Interface variants of a minibinder against a ChsH2 zinc ribbon protein

The starting design is a helical minibinder of 89 residues, modelled against the strands and neighbouring loops of a ChsH2 rubredoxin-like zinc ribbon domain-containing protein from Alcaligenaceae. All structures and binding outcomes here are computational estimates, and none has been measured.

Target sequence: MSIKVSQCCSCGHLVYPARLWCPACGHDQARAAAVEYAELQAWTVLPSRDGAPATVVATVRALPVGPVLVVRLEESPVQAGQRLSLFERDMDGQALPCARVLAEPQT

Starting design: SNHSFSKESIKELINILESMLAAVGKDPKKMEENFAKLEKLAEKPDAKETVKDFIKNLKEIMKLKTDEEKKDAIEELIKMVKIQFGVPN

Co-folded model of the target and the binder:
């Protein structure tokens, strides 16, 4: 349960998707890093069309230090700041970044 | 009431998003104009709730530290909209 992101070998900056050069420092070597969890920042429900179910698109920040990425969320969230688990799904032959809401412990 | 998100509003949303993508890091006045176009689109009953949520999502994207990260996020958002509504790239 993860998404593979790119981490700059020089400055450690994390981006998704991979780029040829680090946008923070310009270094051209990066390594894959896995991110498993994210915090929800914002979301949009895309309404149903022609029998297709509604979907949710979300902007999330991968923990602990990023990157920020846009994912398809499997369910409607309740509030910003919710903890999510990240994964990739194959959709029509493409890898699609996805998330699902984690059950939060009651406090 | 049930106002279906119309094909005309979907096309307008995509056009605005593509204009925002082109304006990142190049034309902050054009970016401001595109947010105003989204606010106007949100006045339409069929688009109202969806576009209000899009504006919130885009405002979070605009907080990203680099123009390249903003562009990547907007590109992914456009892709998911096109997939949902069956619009070719």
């Amino acid at each position: 349960m993860s998404i593979k992101v790119s981490q700059c070998c020089s400055c450690g900056h994390l981006v998704y998707p991979a780029r040829l050069w680090c946008p923070a420092c310009g270094h051209d070597q990066a390594r894959a890093a896995a991110v498993e969890y994210a915090e929800l920042q914002a979301w949009t429900v895309l309404p149903s069309r022609d029998g297709a179910p509604a979907t949710v698109v979300a902007t999330v920040r991968a923990l602990p230090v990023g990157p920020v990425l846009v994912v398809r969320l499997e369910e409607s969230p309740v509030q910003a700041g919710q903890r999510l688990s990240l994964f990739e799904r194959d959709m029509d032959g493409q890898a699609l970044p996805c998330a699902r809401v984690l059950a939060e412990p009651q406090t | 009431s049930n106002h279906s998100f119309s094909k005309e509003s979907i096309k307008e949303l995509i056009n605005i998003l593509e204009s925002m993508l082109a304006a990142v890091g190049k034309d902050p006045k054009k970016m401001e104009e595109n947010f105003a176009k989204l606010e106007k689109l949100a006045e339409k009953p069929d688009a109202k709730e969806t576009v209000k949520d899009f504006i919130k999502n885009l405002k979070e994207i605009m907080k990203l530290k680099t123009d390249e990260e903003k562009k990547d996020a907007i590109e992914e958002l456009i892709k998911m909209v096109k997939i949902q509504f069956g619009v070719p790239n």

The binder's third helix lies along the target strand bearing Ala42, Thr44 and Leu46. Its fourth helix covers a nonpolar patch around target Val57 and Val70 and forms salt bridges with target Arg19. Each candidate is compared with the parent, the best design up to that point.

The first candidate has glutamine in place of binder Ala73, and its predicted affinity is far higher than the parent's. Alanine only grazes target Val70, whereas glutamine hydrogen-bonds to the backbone of target Tyr16 and Val70 and rests against Leu69. The longer side chain probably anchors the fourth helix by bridging a target loop and strand. This candidate becomes the parent.

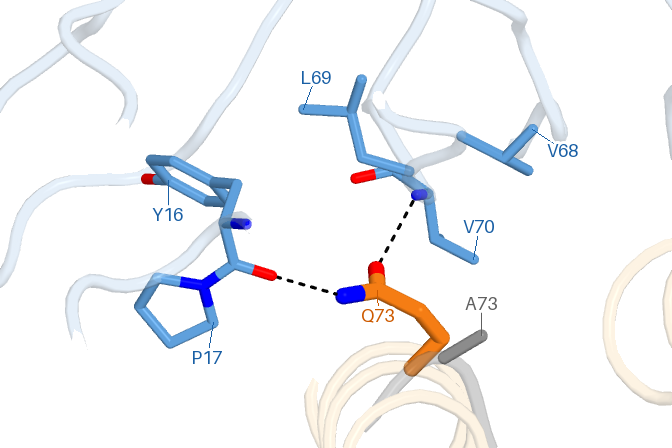
Glutamine (orange) in place of binder Ala73 (gray), with target Tyr16, Leu69 and Val70 in blue. The close-ups each come from a single predicted structure, whose polar contacts are dashed; the text follows the consensus of the predictions, so the two can differ.

Given leucine in place of binder Glu69, the candidate is expected to fall far short of the parent. From the fourth helix, glutamate hydrogen-bonds to target His13 and also touches Val15 and Pro23. Leucine keeps only the Val15 contact, which suggests that this site needs a polar partner for the histidine. Glu69 stays.

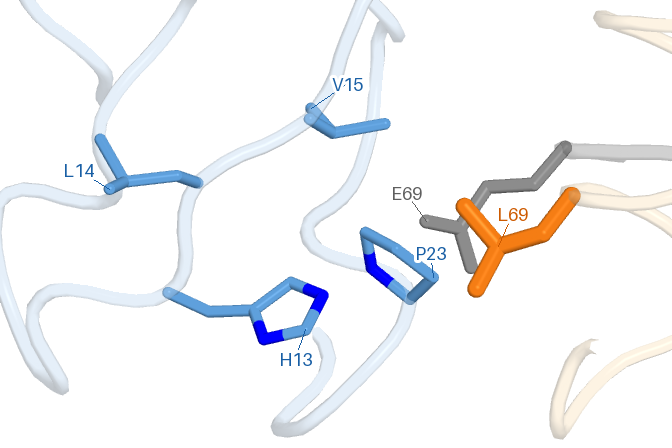
Leucine in place of binder Glu69, beside target His13, Val15 and Pro23.

For isoleucine in place of binder Phe54 and proline in place of Lys65, the prediction is improved binding. In the third helix, isoleucine keeps the contacts with target Thr44 but gives up Leu46, while the proline scarcely reaches target His13, against which lysine lay. These contacts do not explain the gain. Proline may stiffen the loop before the fourth helix, but neither swap is tested alone. Both are carried forward.

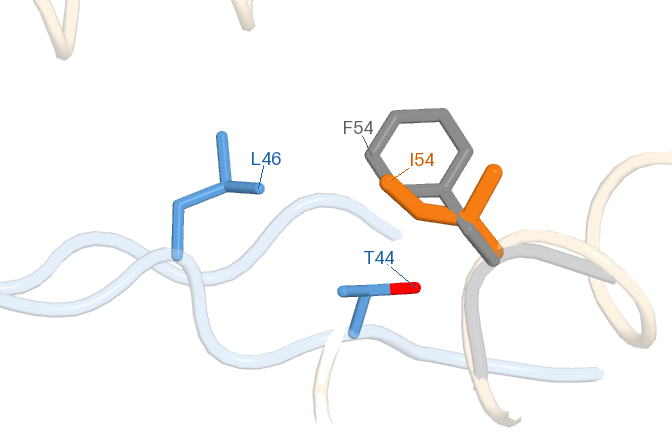
Isoleucine in place of binder Phe54, near target Thr44 and Leu46.

With methionine in place of binder Phe5, one would expect binding about as tight as the parent's. Phenylalanine, in the N-terminal loop, leans on target Pro47, and its backbone hydrogen-bonds to target Arg49. Methionine only brushes Pro47, so these contacts appear to contribute little. The swap is not kept.

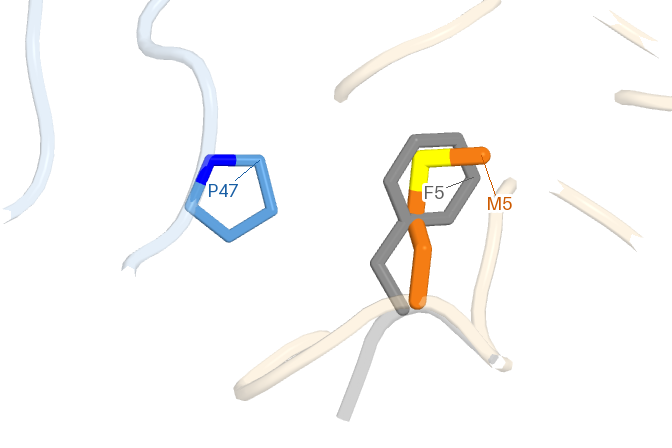
Methionine in place of binder Phe5, next to target Pro47.

With glutamine in place of its Lys7 and valine in place of Gln73, the binder is predicted to hold on far more loosely. Gln7, in the first helix, gains a hydrogen bond to target Arg49, which lysine hardly reached. Valine's short, nonpolar side chain cannot make the bonds to the backbone of target Tyr16 and Val70. That loss is the likelier cause, given how alanine fares at the same position.

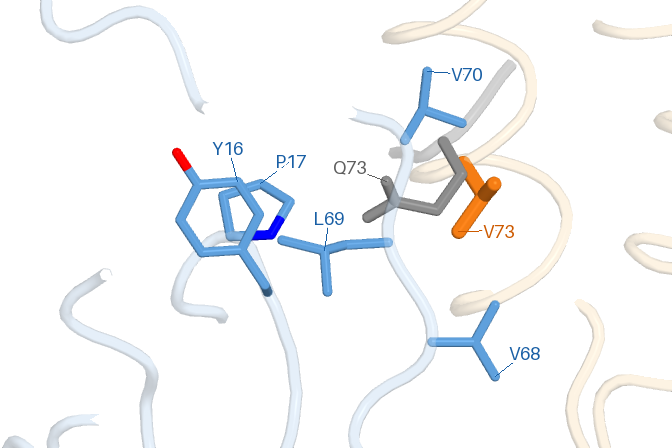
Valine in place of binder Gln73, with target Tyr16, Val68, Leu69 and Val70.

With isoleucine in place of binder Phe5 and tryptophan in place of Asn57, the complex shows severely impaired binding in the prediction. In the parent's third helix, Asn57 fits against target Ala42 and Trp43 and hydrogen-bonds to Thr44 and Thr59. The candidate cannot be placed reliably on the target, so its contacts are unknown. Since position 5 tolerates methionine, the bulk of tryptophan is the more plausible cause.

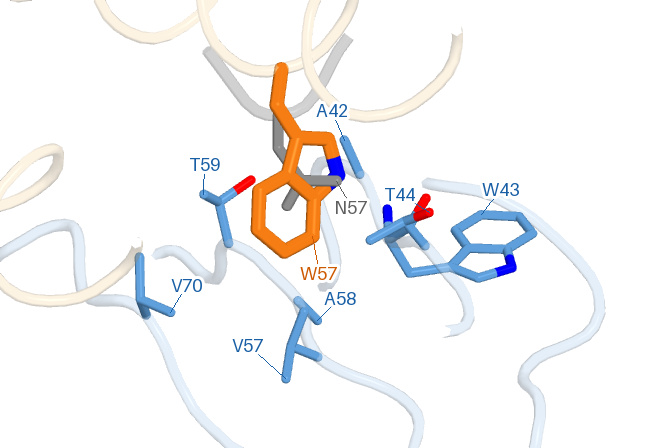
Tryptophan in place of binder Asn57, with target Ala42, Trp43, Thr44 and Thr59.

Another candidate has phenylalanine in place of binder Leu64, and its computed affinity is far below the parent's. Both side chains reach from the loop to target Val68, and binder Glu76 loses touch with target Pro97. So small a change in contacts does not explain the drop, although the rigid ring may fit this loop poorly.

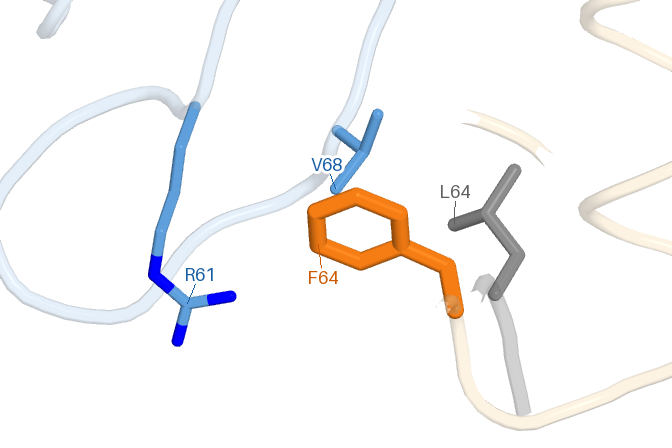
Phenylalanine in place of binder Leu64, near target Arg61 and Val68.

Given histidine in place of binder Lys56 and aspartate in place of Asn57, the candidate is expected to trail the parent by a wide margin. No dependable bound arrangement emerges. Lys56 only skims target Ala42, so suspicion falls on position 57. Aspartate has asparagine's size, but it cannot donate side-chain hydrogen bonds and would bring a negative charge close to the backbone of target Thr59.

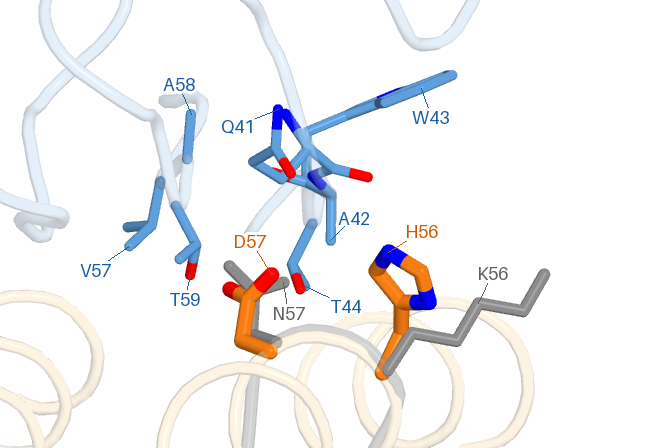
Aspartate in place of binder Asn57 and histidine in place of Lys56, laid onto the parent's pose near target Ala42, Thr44 and Thr59.

For isoleucine in place of binder Glu60 and methionine in place of Glu76, the prediction is stronger binding. The neighbours are unchanged: target Gln41 and Thr59 for position 60, and target Val70 and Pro97 for position 76. Nonpolar side chains probably cost less to bury there than carboxylates, though the two effects cannot be separated. Hydrogen bonds also shift along the third helix, where binder residues 53, 54 and 57 lose theirs to target Thr44. Binder Thr50 now bonds to target Thr44 and Val45, and binder Asn57 to the backbone of target Trp43. Both swaps enter the parent.

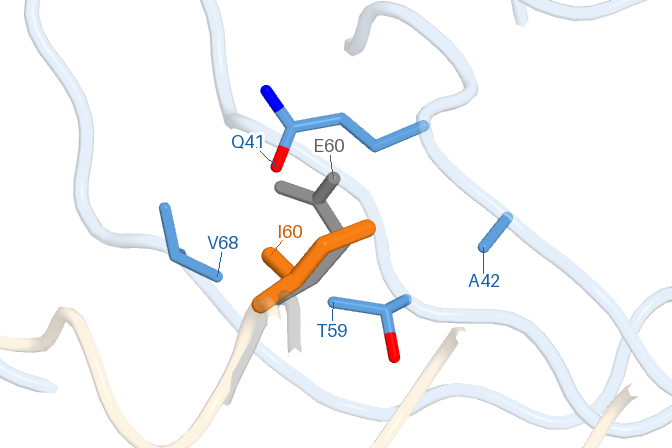
Isoleucine in place of binder Glu60, with target Gln41, Ala42 and Thr59.

With lysine in place of binder Ile54 and isoleucine in place of Met76, one would expect much weaker binding. In the parent, these positions touch target Thr44 and the Val70–Pro97 patch, respectively. Neither new residue keeps a stable contact, and binder Thr50 and Asn57 lose bonds to the target backbone. A charge beside the strand, a shorter branched side chain over the patch, or both may dislodge the binder.

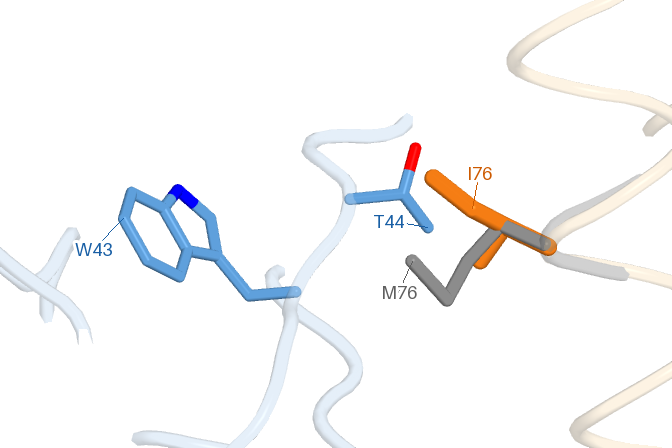
Isoleucine in place of binder Met76, with the parent laid onto the new pose and target Trp43 and Thr44 drawn.

With serine in place of its Asp53 and isoleucine in place of Asn57, the binder is predicted to bind much as before. Serine adds a hydrogen bond to target Thr44. Isoleucine forfeits asparagine's hydrogen bonds but nestles against target Ala42, Trp43, Thr44 and Thr59. Polarity at position 57 thus seems dispensable, at least alongside Ser53. Neither swap is kept.

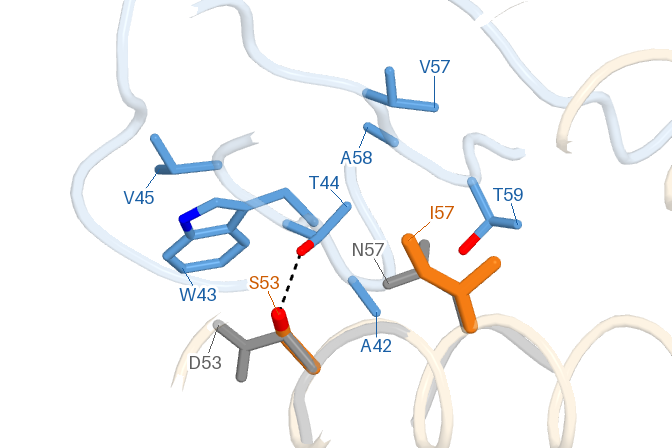
Isoleucine in place of binder Asn57 and serine in place of Asp53, with target Ala42, Trp43, Thr44 and Thr59.

With tryptophan in place of binder Phe5 and threonine in place of Asp53, the modelled complex shows essentially unchanged binding. Tryptophan rests on target Pro47 as phenylalanine does, and threonine adds a hydrogen bond to target Thr44, while binder Phe85 loses contact with target Leu46. These changes may be minor or may cancel, and the parent stands.

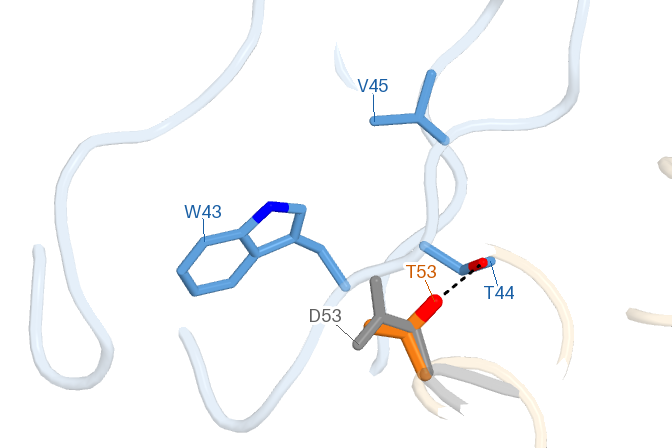
Threonine in place of binder Asp53, beside target Trp43, Thr44 and Val45.

The next candidate has valine in place of binder Thr50, and its predicted affinity roughly matches the parent's. Similar in shape, valine keeps the backbone bond to target Thr44 and the contact with Pro47. It lacks the hydroxyl that bonds to the backbone of target Val45, an interaction that appears to add little. Thr50 is retained.

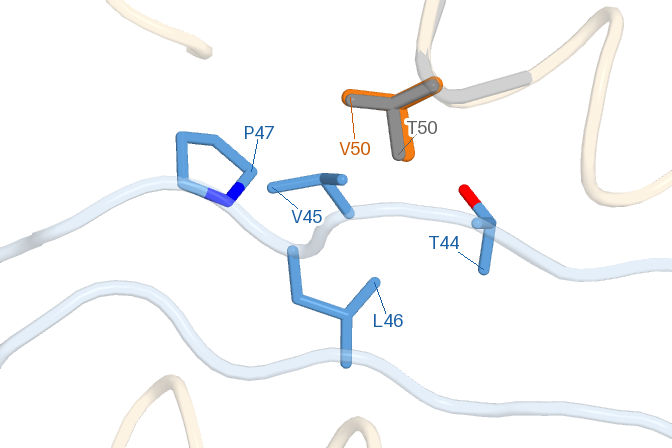
Valine in place of binder Thr50, with target Thr44, Val45 and Pro47.

Given leucine in place of binder Met80, the candidate is expected to be about the parent's equal. Both side chains extend from the fourth helix to target Val57, Val71 and Arg72, and leucine trades target Val70 and Pro97 for Leu96. The patch seems to accept either aliphatic shape. Met80 stays.

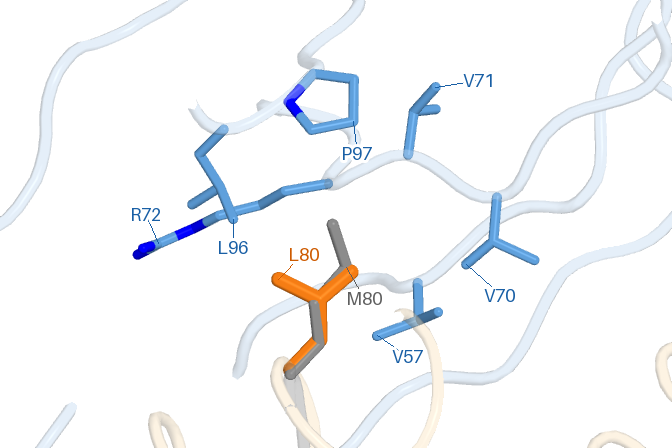
Leucine in place of binder Met80, among target Val57, Val70, Val71, Arg72, Leu96 and Pro97.

For tyrosine in place of both binder Phe5 and Asn57, the prediction is greatly weakened binding. Tyr5 keeps the contact with target Pro47. Tyr57 reaches target Val57 and bonds to the backbone of Ala58, but loses the bonds to Trp43 and Thr59. Binder Ile60 and Ile61 also part from target Thr59 and Val70, respectively, suggesting that the ring wedges the third helix away.

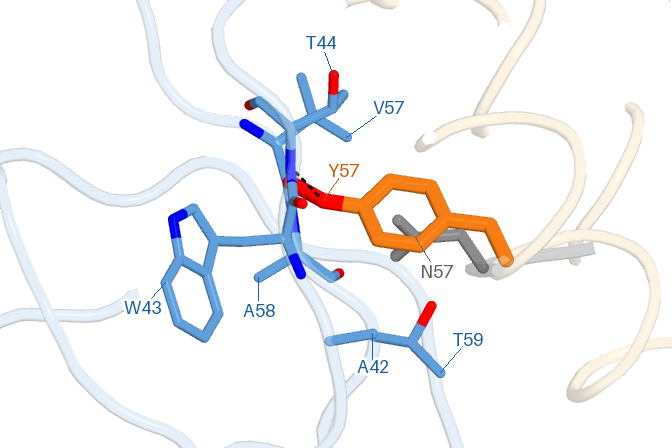
Tyrosine in place of binder Asn57, with target Trp43, Val57, Ala58 and Thr59.

With glutamine in place of binder Asn57 and aspartate in place of Glu68, one would expect about the same affinity. Glutamine keeps a neutral amide, which hydrogen-bonds to target Thr44, Val57 and Thr59, although binder Thr50 loses its bonds to the strand. In the fourth helix, aspartate gives up target Pro23 but forms a salt bridge with Arg19. Gains and losses appear to balance, and neither swap is adopted.

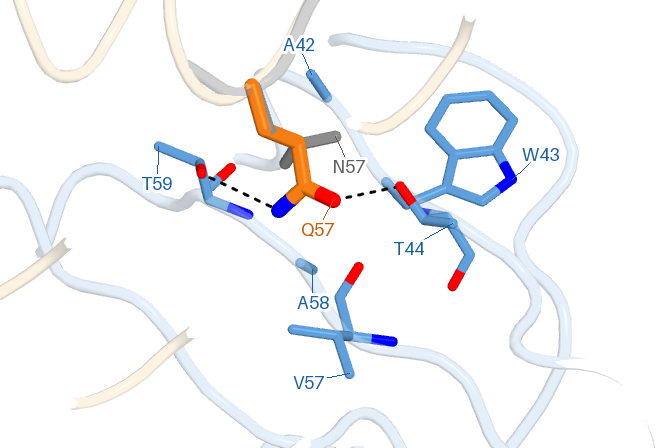
Glutamine in place of binder Asn57, with target Thr44, Val57 and Thr59.

With valine in place of its Leu64, the binder is predicted to hold on about as tightly as before. Valine still meets target Val68, and binder Ile10 and Pro65 gain contacts with target Arg49 and His13, respectively. This loop position seems to tolerate a smaller aliphatic side chain far better than a ring. The parent is unchanged.

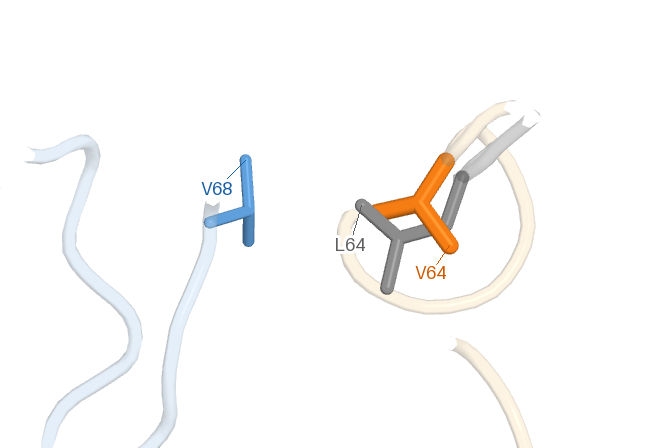
Valine in place of binder Leu64, next to target Val68.

The best design overall carries Ile54, Ile60, Pro65, Gln73 and Met76. It is predicted to bind far better than the starting design, and its interface is modelled with confidence.

Final design: SNHSFSKESIKELINILESMLAAVGKDPKKMEENFAKLEKLAEKPDAKETVKDIIKNLKIIMKLPTDEEKKDQIEMLIKMVKIQFGVPN

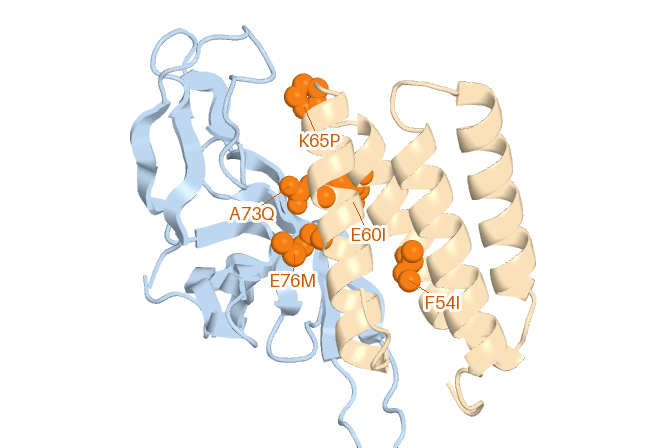
The final complex, with the target in pale blue, the binder in pale orange and the side chains that differ from the start as orange spheres.

Against this target, the predictions favor a fourth helix that combines polar anchors with nonpolar cover. The clearest preferences are glutamine at binder position 73, reaching the backbone of target Tyr16 and Val70, and glutamate at binder position 69, paired with target His13. Methionine or leucine at binder position 80 suits the patch around target Val57. Binder Ile60 and Met76 are favored over glutamates, and Ile54 and Pro65 over phenylalanine and lysine, though each is supported only as a pair.

On the third helix, the predictions favor a neutral, medium-sized side chain at binder position 57, such as asparagine, glutamine or isoleucine. Every candidate with an aromatic residue or aspartate there fares far worse, although position 57 is never changed alone. Binder position 64 suits leucine or valine, while positions 5, 50 and 53 appear permissive. The other choices to avoid are phenylalanine at 64, leucine at 69, small nonpolar residues at 73, and lysine at 54 combined with isoleucine at 76.